# A nanobody against the strands and loops of a DUF5104 protein

One aspartate sits at the heart of this site, on a strand where all three CDRs of the starting nanobody reach it. It belongs to a DUF5104 domain-containing protein from Eubacteriales, which offers an acidic surface of strands flanked by a loop bearing methionine and tryptophan. All structures and outcomes here come from a predictive model, and real binding may differ.

Target: MFSQNSKKDIEDINKQISSFFEFIDGDIQEYSGDCASSSENNNGNKRIELDGMYHISTSKNEYYLNFYMVYKADDVPSDIGLSKIEIATEQTVNRENFMWDTSENGIFVVRE

Starting nanobody: EVQLVESGGGLVQAGGSLRLSCVASGIAGIIPNMAWYRQPPGNERDWVATIRFSGTVYADSVKGRFTVSRDNAKNTLYLQMNSLEPEDTATYYCWDNRRKIWGQGTLVTVSS

Numbering runs sequentially along each chain, not by an antibody scheme. Mutations are always in the binder, and each mutant is compared with the reference, the best design up to that point.

## CDR1 and the strands around target D51

The first mutant is I30V+F53I. Binder I30 rests on target A36 and pairs its backbone with S37, while binder F53 covers target D34 to A36 and D51 to M53. Predicted affinity is far lower, and the model cannot place the nanobody reliably. Isoleucine may be too small to replace a ring spanning two strands, though either mutation could be responsible.

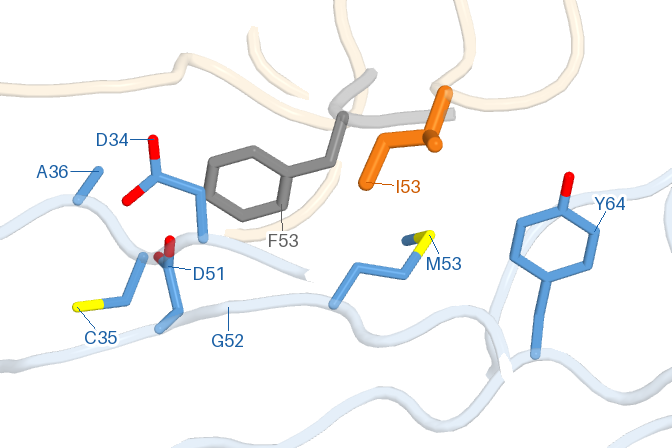
F53I beside target D34 to A36 and D51 to M53, with the old side chain gray, the new one orange and target residues blue. In every panel, a dashed line is a polar contact in that particular model; some don't hold up in repeat predictions, and the text doesn't count them.

In A28M+R98K, binder A28 makes a backbone hydrogen bond to target S39, and binder R98 bridges to target E49 and D51 while hydrogen bonding to Y68. This mutant is predicted to bind much worse, with no dependable pose. Lysine keeps the charge but may be unable to serve three partners as a guanidinium group does.

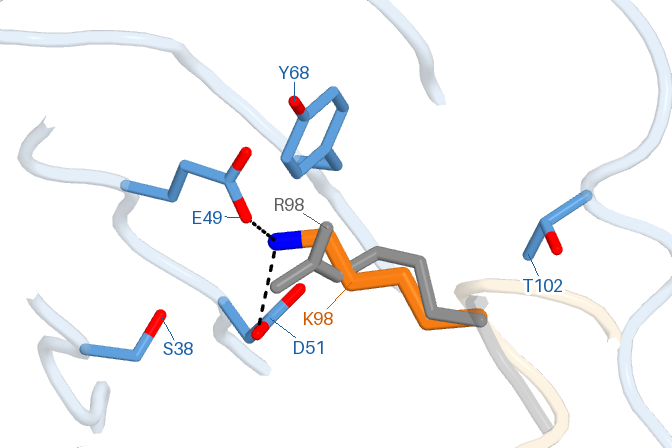
R98K with target E49, D51 and Y68.

I27Y+A35I changes binder I27, which lies against target S38 and E40, and binder A35, which grazes target M99. The modelled interface deteriorates sharply and its geometry becomes uncertain. Both replacements are larger, so crowding is plausible.

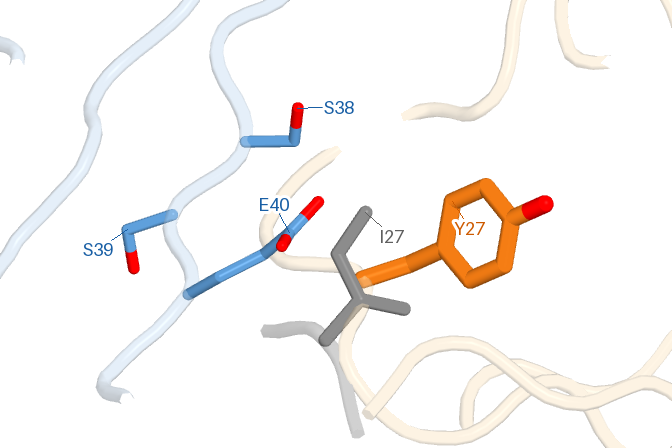
I27Y overlaid on the reference pose, near target S38, S39 and E40.

I27K+F53H revisits the isoleucine on target S38 and E40 and the ring over the D51 strand. Predicted affinity falls steeply, leaving no trustworthy pose. Both positions trade a hydrophobic side chain for a polar one, which may weaken their packing.

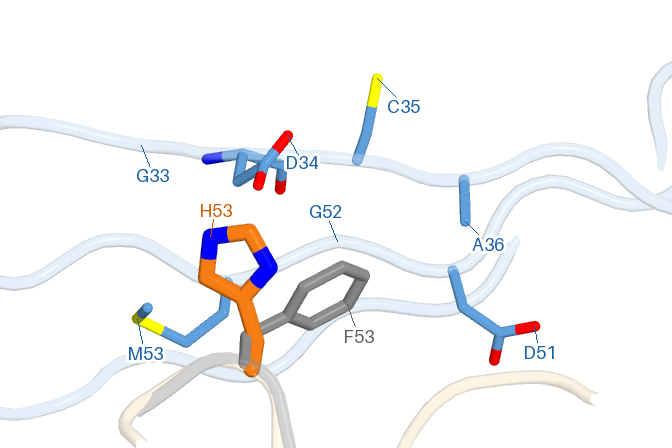
F53H overlaid on the reference pose, with target D34 to A36 and D51 to M53.

Next comes I30R+V57N, at the isoleucine on target A36 and a CDR2 valine that only brushes target E96. The mutant is predicted to bind better and becomes the reference. Binder R30 keeps the old contacts, adding a salt bridge to target D34 and a hydrogen bond to the C35 backbone. Binder N57 bonds to the backbone of target R95. Both appear to satisfy polar groups that the hydrophobic residues could not.

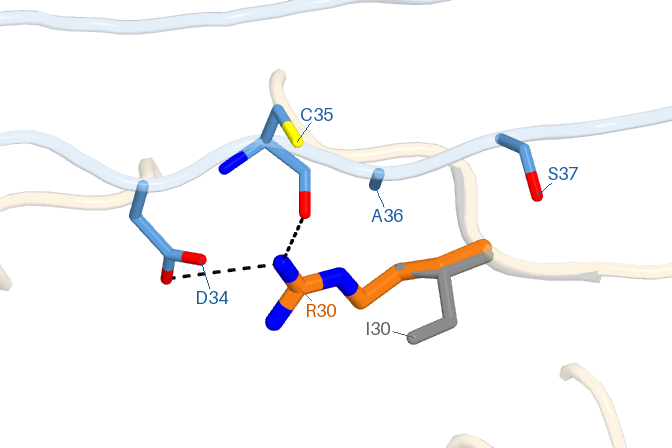
I30R along target D34, C35, A36 and S37.

G29L+Y58Q alters two marginal contacts, binder G29 by target S37 and S38 and binder Y58 by target E96. The modelled interface deteriorates badly, with no convincing placement. Such light contacts do not explain it, but CDR1 may need glycine's backbone freedom.

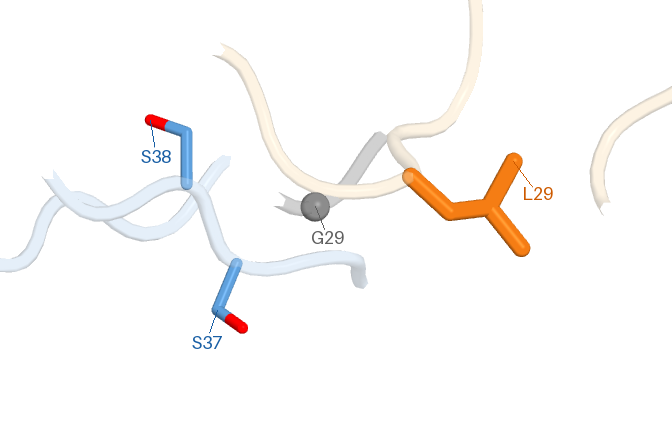
G29L next to target S37 and S38.

## CDR2 near target M53, and the CDR1 backbone

In G26E+S54T, binder G26 skims target S39 and E40, and binder S54 leans on target Y64. Predicted affinity is much lower. Binder T54 actually adds contact with target M53, while E26 stays peripheral. An acid beside target E40, or the loss of a flexible glycine, may be the cost.

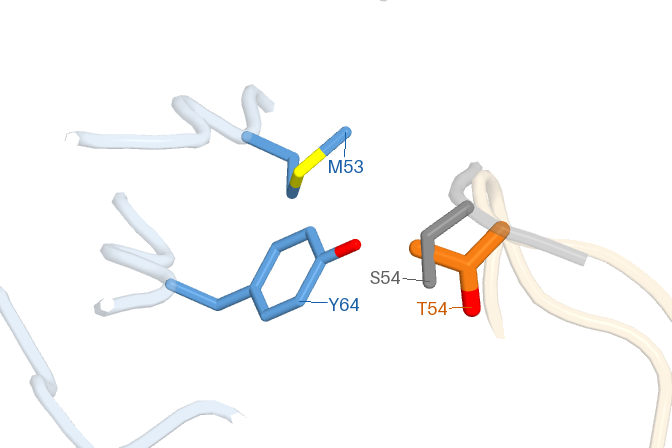
S54T with target M53 and Y64.

R30K+N97F replaces the arginine paired with target D34 and binder N97, which touches target M99 and hydrogen bonds to W100 and T102. It is predicted to bind far worse, and the pose is unresolved. Lysine may not reach both target D34 and the C35 backbone, but the two mutations cannot be separated.

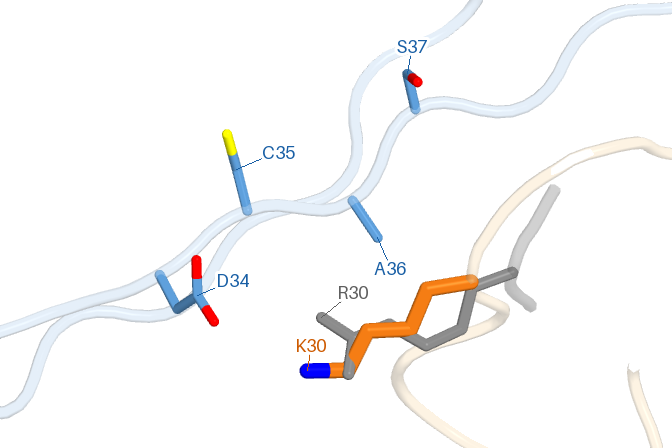
R30K beside target D34 to S37.

A28T+G55I takes the alanine backbone-bonded to target S39 and a glycine with no lasting contact. The modelled interface improves, and this is the new reference. Binder T28 retains the backbone bond, while I55 settles on target M53 and Y64, the latter no longer touched by binder S54. Covering that hydrophobic patch is the likelier source of the gain.

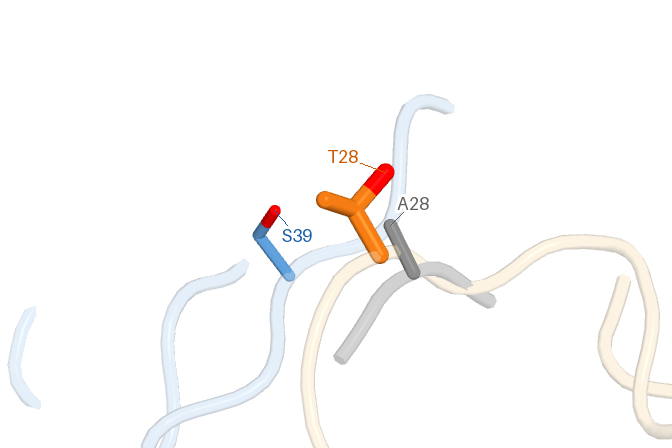
A28T opposite target S39.

T28N+P32Y changes that threonine again, together with binder P32, which sits against target A36 and D51. Predicted affinity drops a long way, and no reliable complex emerges. A tyrosine may not fit where the compact proline does.

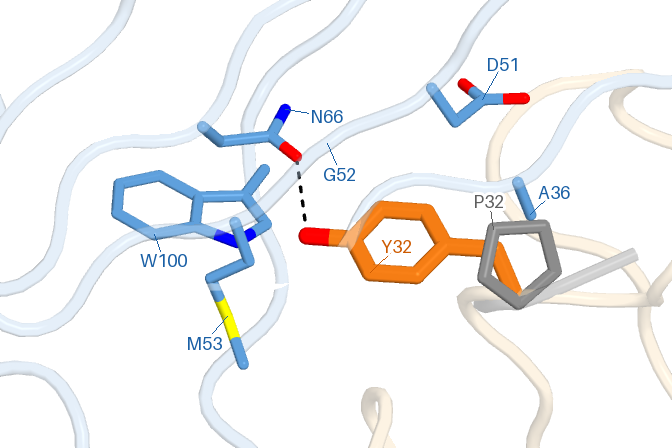
P32Y among target A36, D51, M53, N66 and W100.

G29Q+P32H pairs the glycine near target S37 and S38 with the same proline. This mutant is predicted to bind much worse and cannot be positioned with confidence. Glycine and proline both have unusual backbone preferences, so replacing them probably reshapes CDR1.

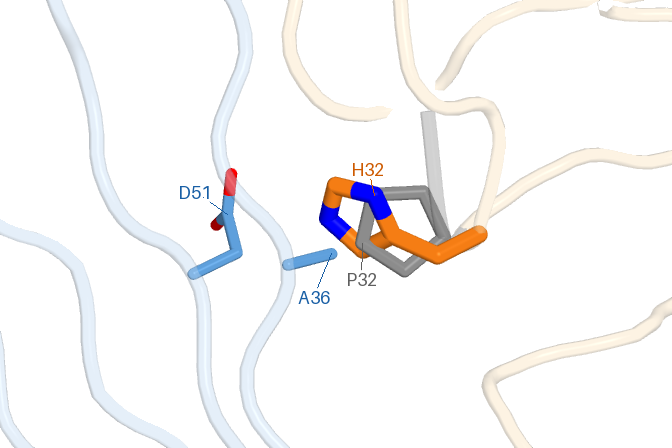
P32H with target A36 and D51.

## The target loop from E96 to T102, and neighbouring strands

In N57R+K100D, binder N57 bonds to the backbone of target R95, and binder K100 lightly contacts target D101. Predicted affinity is essentially unchanged, so the reference stays. Binder R57 bonds to target N94 instead, and D100 has no regular partner. One hydrogen bond seems to substitute for another.

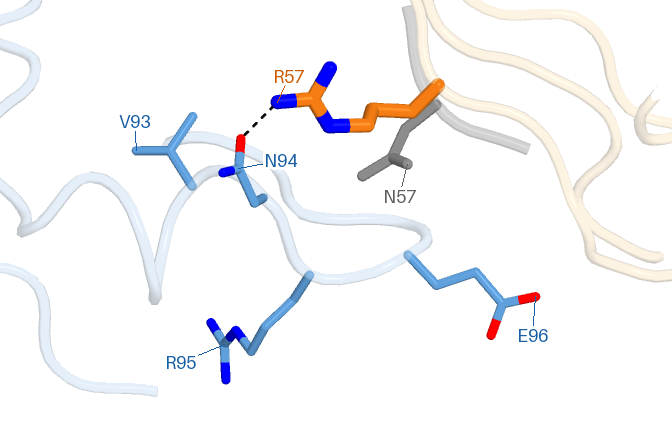
N57R near target V93, N94, R95 and E96.

G29P+R98A mutates the glycine by target S37 and S38 and the arginine engaging target E49, D51 and Y68. The modelled interface deteriorates severely, without a credible pose. Alanine cannot form those salt bridges, and proline may also distort CDR1.

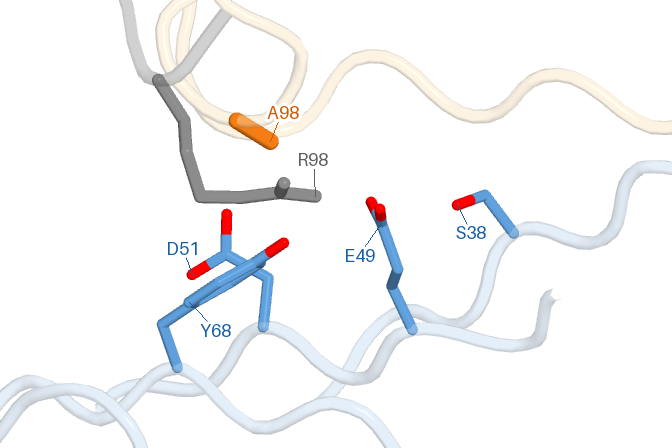
R98A with target S38, E49, D51 and Y68.

T28Y+K100R involves the backbone partner of target S39 and the lysine at the edge of target D101. It is predicted to bind about as well as the reference, which is retained. Binder Y28 preserves the backbone bond, suggesting that the side chain matters little there. Binder R100 gains a salt bridge to target D101 and a hydrogen bond to T102, with no net benefit, perhaps because they are exposed to water.

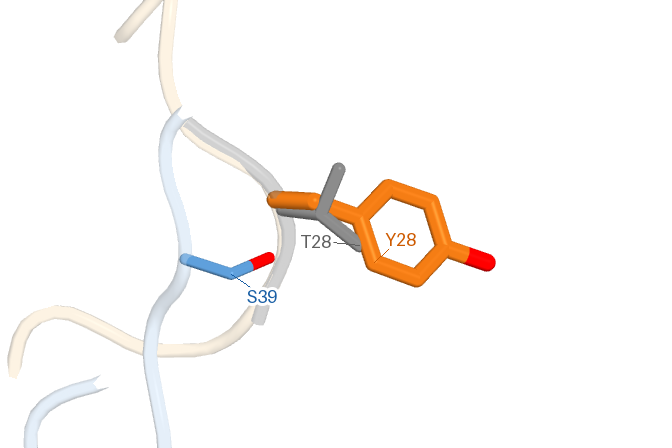
T28Y beside target S39.

With T50V+F53L, the old residues are binder T50, on target M99, and the phenylalanine spanning two strands. Predicted affinity is lower. Binder V50 still touches target M99, but L53 loses target C35, A36 and D51, and binder R98 loses its hydrogen bond to target Y68. The ring's breadth may help seat its neighbours, although T50V could contribute.

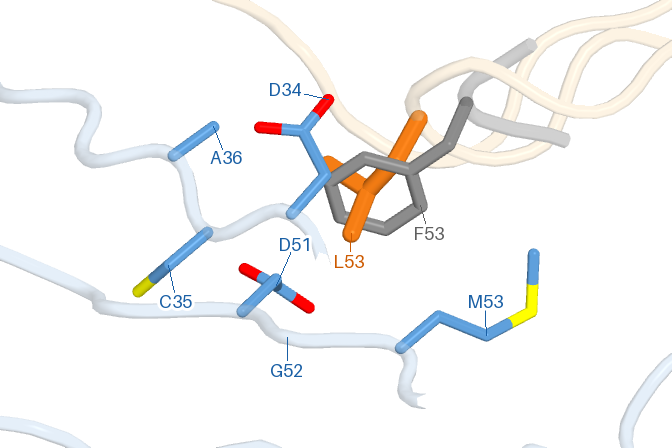
F53L over target D34 to A36 and D51 to M53.

N33F+N97Y replaces two binder asparagines: N33 hovers near target N66, M99 and W100, while N97 contacts target M99 and bonds to the W100 backbone. The mutant is predicted to bind better and takes over as the reference. Binder F33 lies against target W100 and T102, and Y97 against T102. Target M99 switches from binder T50 to W47, and binder R52 gains target M53 and N66. Together, the rings seem to bury this loop well enough to outweigh the lost hydrogen bond.

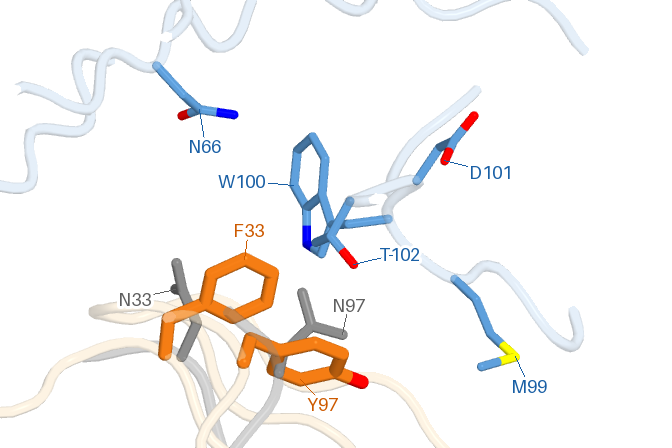
N33F+N97Y with target N66, M99, W100 and T102.

## CDR3 at target D51, and the S38 to E40 edge

In N57P+R98I, binder N57 now bonds to the backbone of target V93 and touches F98, while binder R98 pairs with target D51 and rests on Y68. Predicted affinity is far lower, and the placement is doubtful. Neither new side chain can supply the polar interaction it replaces.

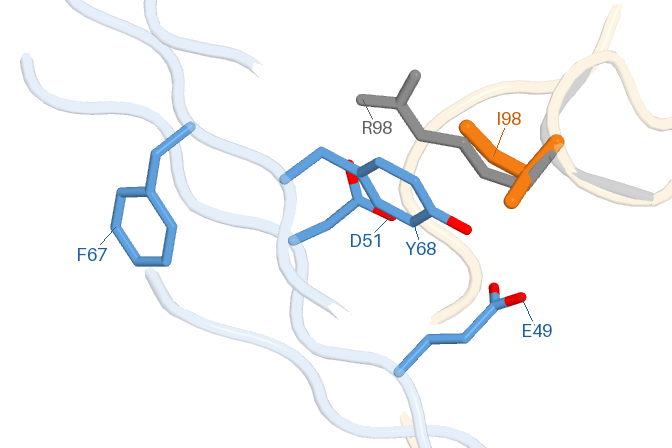
R98I overlaid on the reference pose, with target E49, D51 and Y68.

G29K+R98N again changes the glycine near target S37 and S38 and the arginine on target D51 and Y68. The modelled interface deteriorates greatly, with no well-defined pose. Asparagine is polar but short and neutral, probably a poor partner for target D51, and the glycine's loss may add to that.

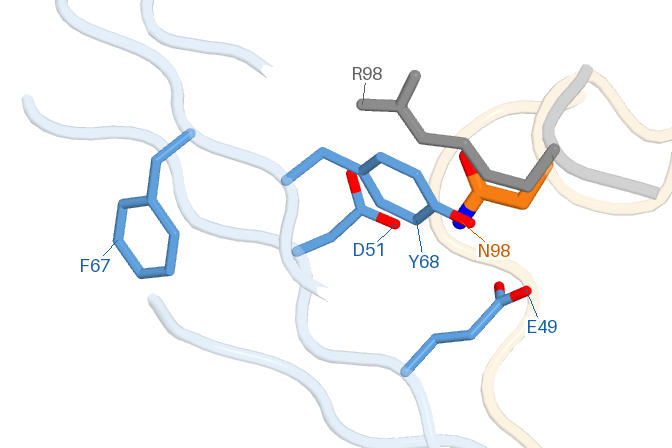
R98N overlaid on the reference pose, near target E49, D51 and Y68.

I27N+T50V changes two residues now only loosely engaged, binder I27 by target S38 to E40 and binder T50 by target W100. It is predicted to bind worse. Binder N27 remains marginal, V50 has no consistent contact, and binder R99 loses its salt bridge to target E49. The effect may be indirect, through the shape of the loops.

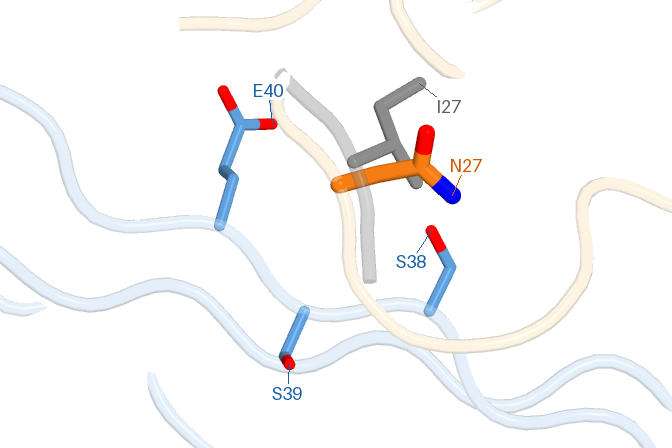
I27N alongside target S38, S39 and E40.

## What the target wants

The best design carries A28T+I30R+N33F+G55I+V57N+N97Y. It is predicted to bind far better than the starting nanobody, with a confidently modelled interface.

Final nanobody: EVQLVESGGGLVQAGGSLRLSCVASGITGRIPFMAWYRQPPGNERDWVATIRFSITNYADSVKGRFTVSRDNAKNTLYLQMNSLEPEDTATYYCWDYRRKIWGQGTLVTVSS

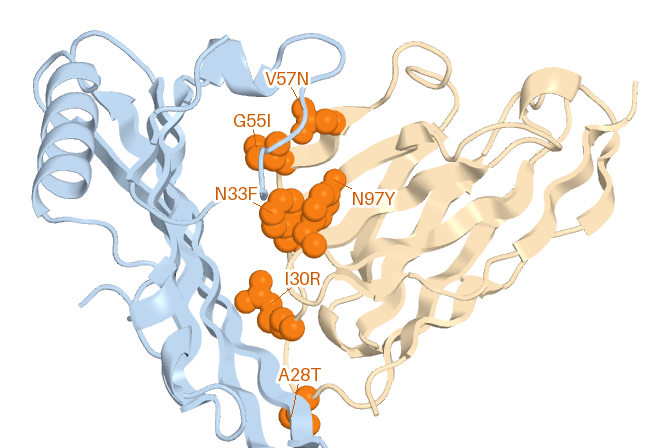
The final complex, target pale blue and binder pale orange, with side chains that differ from the start as orange spheres.

The predictions favor arginines facing the acidic strands: binder R30 at target D34, R98 at D51, and R99 at E40 and E49. Binder R52 also pairs with target E86. They favor backbone pairing of binder positions 28 and 30 with target S39 and S37, a broad ring at binder 53, and a hydrophobic side chain at binder 55 over target M53 and Y64. Rings at binder 33 and 97 suit the loop around target W100 and T102, and a hydrogen-bond donor suits binder 57. Binder positions 28 and 100 look comparatively permissive.

The changes to avoid are replacing binder R98, even with lysine, shrinking F53, and disturbing G26, I27, G29, P32 or T50. Every mutant touching those positions has lower predicted affinity, although each carries two mutations, so the share of any single residue remains an inference.